A small binder for a polymer-forming cytoskeletal protein

The surface our binder covers is a stretch of strands and loops near the C-terminus of a bacterial polymer-forming cytoskeletal protein. It offers backbone for hydrogen bonding, hydrophobic side chains and a few charges.

Here is the target: MANTTIGSSIVIEGEITSQEAVVVQGTVKGKIETSQSVFVENSATVEADVTGESVEVSGNVTGNVDAQTRVEIKAEGSMVGDVKSPRILIADGARYKGSIDMGQ

And here is the starting binder: SKYHLVPTETDVYLVEILPDGSMRFVRKPRGQVDFDPPDLVWEPAEDMPDFVREQAEAFLAAQ

Folding the sequences together gives this model.
Amino acid sequence: MANTTIGSSIVIEGEITSQEAVVVQGTVKGKIETSQSVFVENSATVEADVTGESVEVSGNVTGNVDAQTRVEIKAEGSMVGDVKSPRILIADGARYKGSIDMGQ
Amino acid sequence: SKYHLVPTETDVYLVEILPDGSMRFVRKPRGQVDFDPPDLVWEPAEDMPDFVREQAEAFLAAQ
């Protein structure tokens, strides 16, 4: 139920560690790690490695993404980097470049 | 295994490159695609379009 929101005017350089969902609307450089879902919203710029239960990309991500259940790249989303996830959802219009590892 | 996405004008291909170097693929029409391995129907490499095979081989060579 609870989440952590990084508002659109915020710029973080560092590491975010959480046990809640993380909603990014601003800029994060470094690392995001949570045991829950990560939502990179349309306004967000993430230059970080991202680890979560699931990761949804509607903004811009540069870095490696490791999701336990799924990665979804929405129509407005853009991602450059490697993805490790058992399931990948890609909307029409999404931009992705990198390698995918879906496990065994 | 490593996986490489090859979008085309009409379809999106997901190419699996197995540890032994062999390949197989899934093809889905363009649109919203969901690659969920339990639901995927893998096709053998001999059925892969030439341009998709070329892209996957180039990706592998760059690794």

Every structure and binding verdict we discuss is computed, not measured. The binder has 63 residues, so any higher number belongs to the target.

At the outset, binder Tyr3, Val33 and Phe35 pair backbones with target Ile100, Ile90 and Ile88, respectively. Binder Arg30 forms a salt bridge with Asp92, while Asp34 and Asp36 do so with Arg87. This design begins as the current lead.

1. We change Tyr3 to Met and Pro7 to Met, both in the first strand. The predicted hold on the target is much tighter. Met3 keeps the backbone bond to Ile100 and still lies against Ile100 and Met102, trading Asp101 for Gln104. Met7 brushes Ile90, Ala94 and Tyr96, where proline had no lasting contact. Flexible, nonpolar methionine may suit these greasy surfaces, though neither replacement is tested alone. This mutant becomes the current lead.

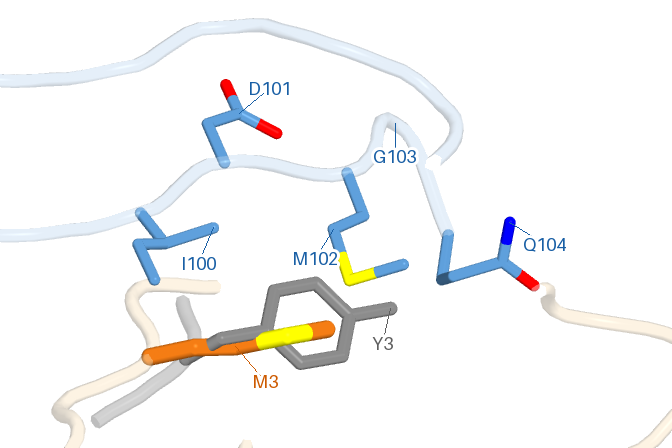
Tyr3 to Met beside target Ile100, Met102 and Gln104, with the old side chain gray, the new one orange and target residues blue. These views use one predicted model apiece and draw its polar contacts as dashes; some don't hold up in repeat predictions, and the text doesn't count them.

2. Next come Arg30 to Glu, in a loop, and Asp36 to Phe, in the fourth strand. On this prediction, they would weaken binding. Glu30 puts a negative charge beside target Asp92, and Phe36 touches Arg87 without the salt bridge. Two attractions go and a repulsion arrives, which plausibly explains the setback.

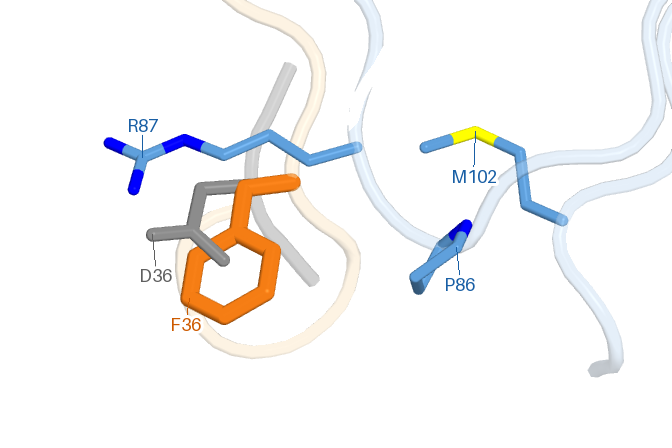
Asp36 to Phe near target Pro86, Arg87 and Met102.

3. In the same loop, we take Gly31 to Val and Gln32 to Asn. The modelled grip loosens. Val31 gives up glycine's backbone bond to Asp92. Asn32 bonds to that residue's backbone but loses glutamine's contacts with Glu72 and Ala91. A branched valine may fit this loop poorly.

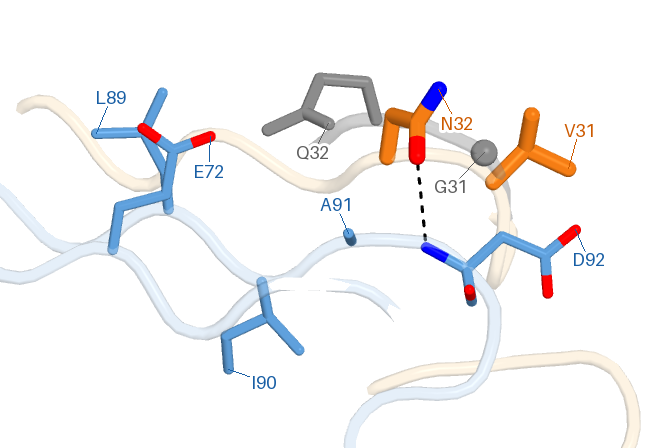
Gly31 to Val and Gln32 to Asn near target Glu72, Ala91 and Asp92.

4. Now we try His4 to Pro, in the first strand, with Gly31 to Ser. The predicted interface improves on the current lead's. Pro4, like histidine, only grazes the target, and Ser31 rests against Asp92 without glycine's backbone bond. Elsewhere, Lys2 gains a salt bridge to Asp82, Met7 settles on Tyr96 and Leu14 on Ile100. These indirect gains may outweigh the losses, which include Arg30's salt bridge. We carry both replacements forward.

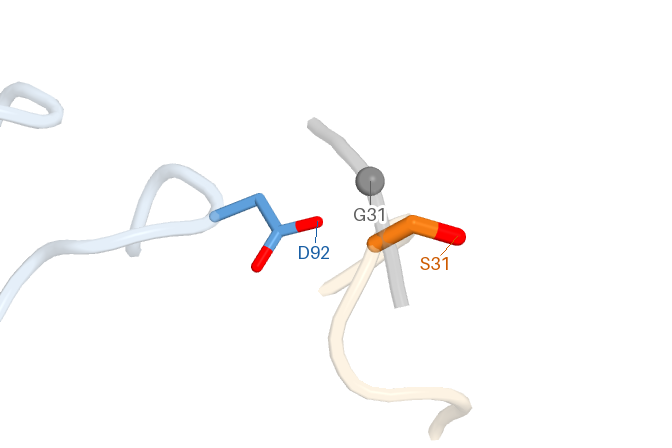
Gly31 to Ser beside target Asp92.

5. Leu14 to Phe, in the second strand, comes with Val33 to Gln, in the loop, and Asp36 to Gly. Predicted affinity drops sharply. Phe14 moves from Ile100 to Met102, Gln33 keeps valine's Ile90 contacts and adds Ala91, and Gly36 cannot bridge to Arg87. Three other binder residues come off Met102, so poorer hydrophobic packing may contribute.

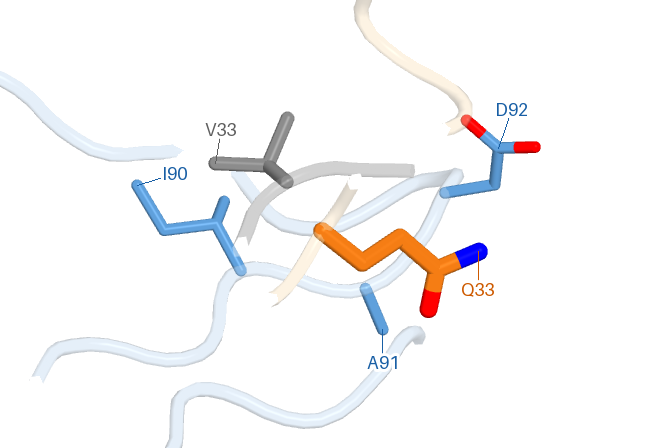
Val33 to Gln near target Ile90, Ala91 and Asp92.

6. Along the fourth strand and the following loop, we change Phe35 to Leu, Pro37 to Leu and Asp39 to Ser. The computed hold is tighter. Leu35 keeps the backbone bond to Ile88 but leaves Met102. Leu37 still covers Met102, reaches Gln104 and adds a backbone bond to Pro86. Unlike proline, leucine has an amide hydrogen to donate, which may extend the strand pairing. Position 39 makes no lasting contact either way. This mutant becomes the current lead.

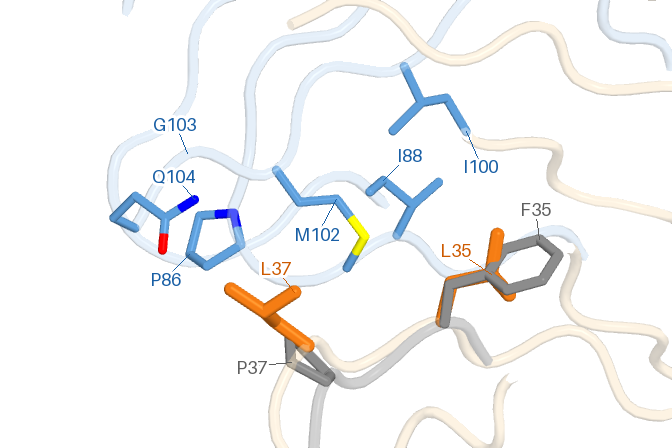
Phe35 to Leu and Pro37 to Leu near target Pro86, Ile88, Met102 and Gln104.

7. Consider Met3 to Ala with Asp34 to Ala, in the fourth strand. Binding is predicted to be far weaker. Ala3 keeps its backbone bond but no longer reaches Met102, while Ala34 loses the Arg87 salt bridge and most of its contact with Leu89. Backbone pairing alone seems insufficient.

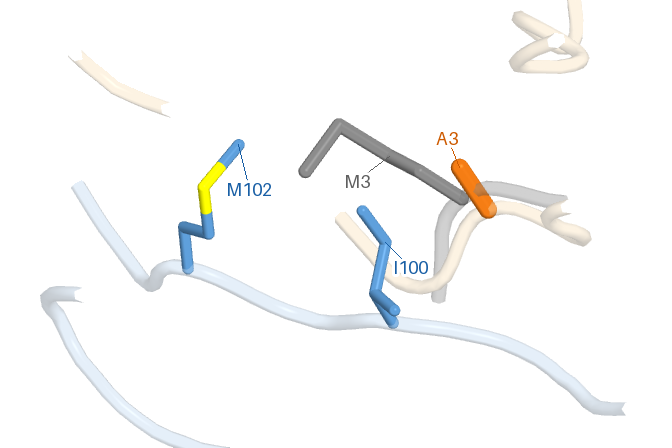
Met3 to Ala near target Ile100 and Met102.

8. Here we have three loop replacements: Lys2 to Arg, Arg30 to Thr and Leu37 to Ile. The modelled grip loosens greatly. Arg2 preserves the Asp82 salt bridge, but the short Thr30 loses arginine's bonds to the backbone of Ala91 and Ala94. Ile37 stays on Met102 and exchanges Gln104 for Pro86 and Ile88. Lost reach at position 30 is one possible cause.

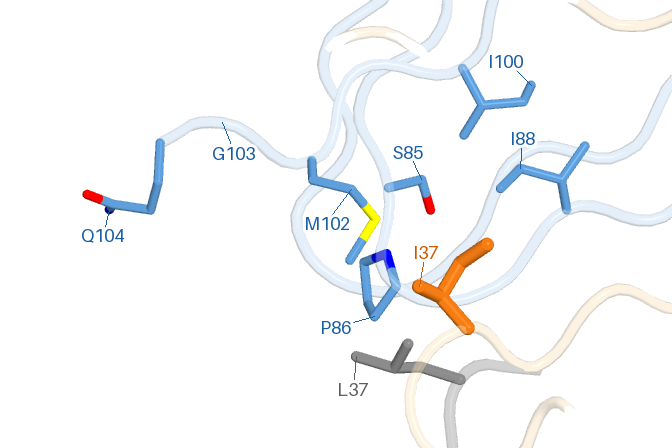
Leu37 to Ile near target Pro86, Ile88, Met102 and Gln104.

9. We pair Pro4 to Leu with Leu37 to Tyr. The computed interface is worse than the current lead's. Tyr37 keeps leucine's partners, and Leu4 remains marginal. However, Leu5 loses its backbone bond to Gly98 and Leu14 leaves Ile100, so the cost may come from a subtle shift of the strands.

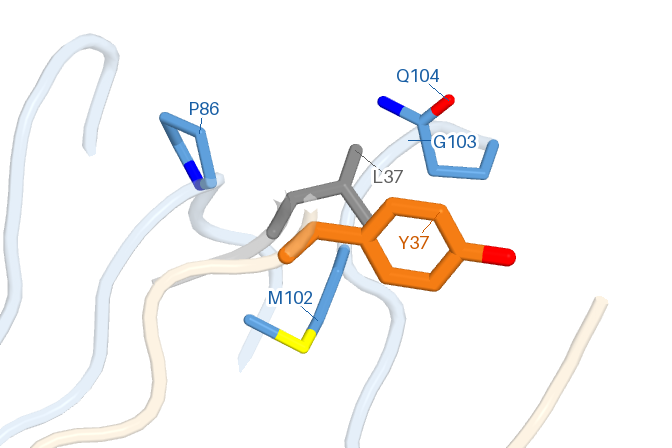
Leu37 to Tyr near target Pro86, Met102 and Gln104.

10. Now we combine Met3 to Tyr, Met7 to Phe and Leu37 to Tyr. This appears to cut predicted affinity steeply. Phe7 and Tyr37 retain their predecessors' contacts, but Tyr3 misses Met102, and Leu5 loses its bond to Gly98. The rigid rings may be harder to seat here than methionine and leucine.

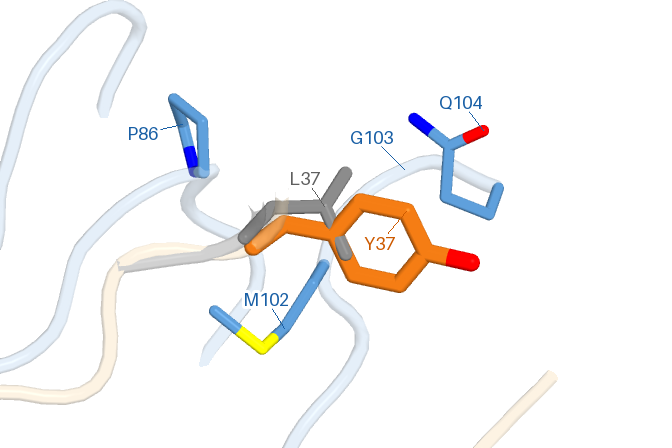
Leu37 to Tyr beside target Pro86, Met102 and Gln104.

11. We change Val33 to Tyr and Leu37 to Thr. The predicted hold is much looser. Tyr33 adds Leu89 and Ala91 to valine's Ile90 contacts, while the smaller, polar Thr37 loses Met102. Arg30 also lets go of Ala91. Extra contact at position 33 apparently cannot compensate.

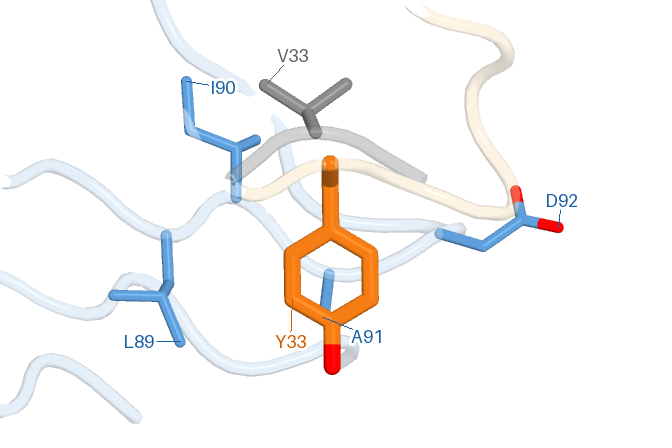
Val33 to Tyr near target Leu89, Ile90 and Ala91.

12. Take Met7 to Phe, Arg30 to Lys and Val33 to Pro. On this prediction, binding would be far weaker. Phe7 shifts from Tyr96 to Ile90. Lys30 lies against Asp92 without arginine's hydrogen bonds, despite sharing its charge. Pro33, lacking an amide hydrogen, loses the backbone bond to Ile90, which probably disrupts the pairing.

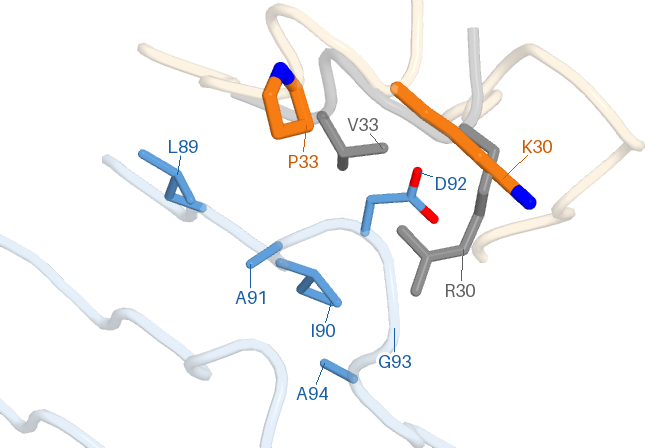
Arg30 to Lys and Val33 to Pro near target Ile90, Ala91, Asp92 and Ala94.

13. Met7 to Leu accompanies Val33 to Arg. The modelled grip slackens considerably. Leu7 stays on Tyr96, and Arg33 keeps the Ile90 contacts while gaining a salt bridge to Glu72. Farther along, Leu37 loses its bond to Pro86 and Leu40 leaves Met102, perhaps because the long arginine displaces the strand.

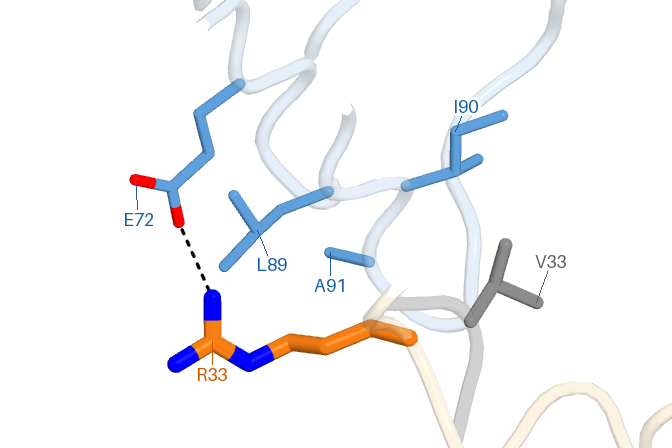
Val33 to Arg near target Glu72, Ile90 and Ala91.

14. We try Lys2 to Arg, Met3 to Lys and Asp34 to Glu. The predicted interface falls below the current lead's. The salt bridges to Asp82 and Arg87 survive, but Lys3 loses Met102, and bonds from Arg30 to Ala91 and Leu37 to Pro86 disappear. A charged tip probably suits Met102 poorly.

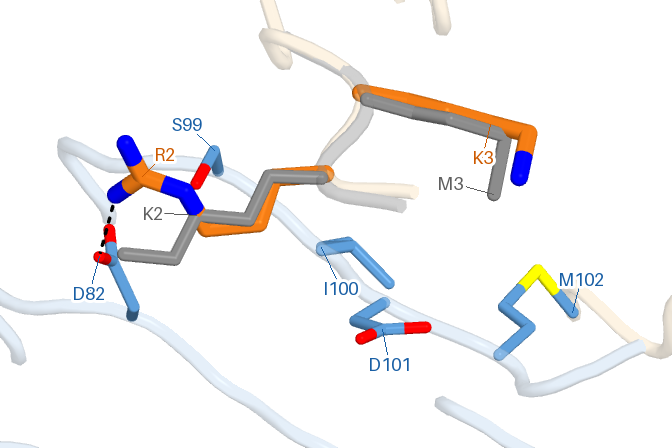
Lys2 to Arg and Met3 to Lys near target Asp82, Ile100 and Met102.

15. Next are Met3 to His and Arg30 to His. Expected affinity is greatly diminished. His3 adds a hydrogen bond to the Ile100 backbone but gives up Met102, and His30 only skims the loop that arginine bonded to. Histidine may be too polar for one position and too short for the other.

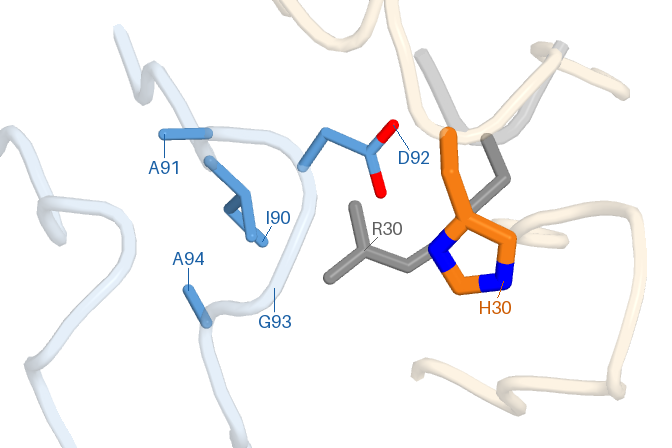
Arg30 to His near target Ala91, Asp92 and Ala94.

16. At the N-terminus, we change Ser1 to Lys and Met3 to Val. The computed hold is far looser. The binder shifts, and neither new residue keeps a stable contact: serine's bond to Asp101 goes, as do methionine's contacts with Ile100 and Met102. This suggests the N-terminal end helps position the binder.

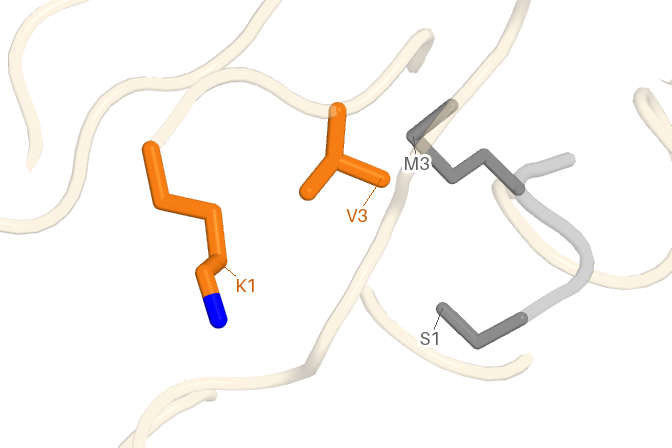
Ser1 to Lys and Met3 to Val, with the old binder laid onto the new pose and no target residue close enough to draw.

17. We replace Pro4 with Asp and Leu5 with Lys. Binding is predicted to be much weaker. No reliable bound arrangement emerges, so we cannot describe new contacts. Pro4 was peripheral, but Leu5 lay against Tyr96 and Ile100 and bonded to Gly98. A charge on that hydrophobic patch is a plausible cause.

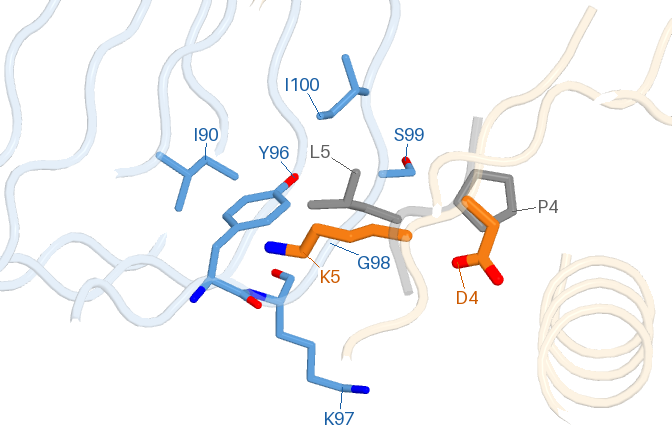
Pro4 to Asp and Leu5 to Lys, laid onto the earlier design's pose near target Tyr96, Gly98 and Ile100.

The best design overall is mutant 6, which includes the replacements from mutants 1 and 4. Its interface is modelled with confidence, and it is predicted to bind far better than the start.

Its sequence is: SKMPLVMTETDVYLVEILPDGSMRFVRKPRSQVDLDLPSLVWEPAEDMPDFVREQAEAFLAAQ

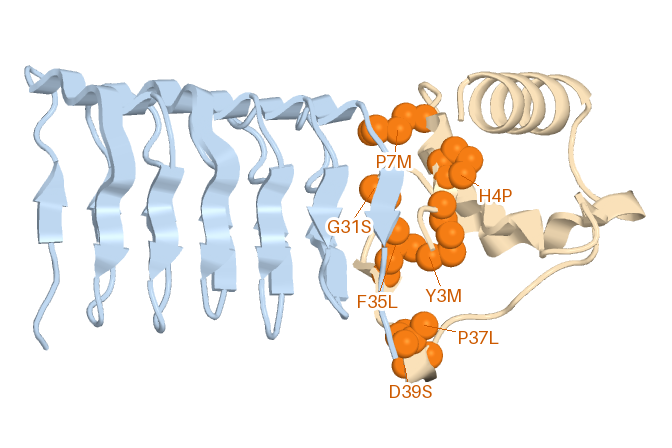
The whole final complex, with the target pale blue, the binder pale orange and side chains that differ from the start as orange spheres.

So what does this target want? Because the replacements came in groups, our conclusions about single positions are inferences. The predictions favor backbone pairing along two stretches: binder positions 3 and 5 with target Ile100 and Gly98, and positions 33, 35 and 37 with Ile90, Ile88 and Pro86.

They favor nonpolar side chains without rings around that pairing: Met3 and Leu37 on Met102, Leu5 and Met7 on Tyr96, Leu14 on Ile100, and a compact Val33 on Ile90. Among polar contacts, they favor a positive charge at position 2 for Asp82, an acid at 34 for Arg87, Asp36 kept alongside, and arginine at 30 to reach the backbone of Ala91 and Ala94.

They disfavor short or polar side chains at position 3, charge at 5, an acid facing Asp92, proline or larger residues at 33, and replacements that uncover Met102.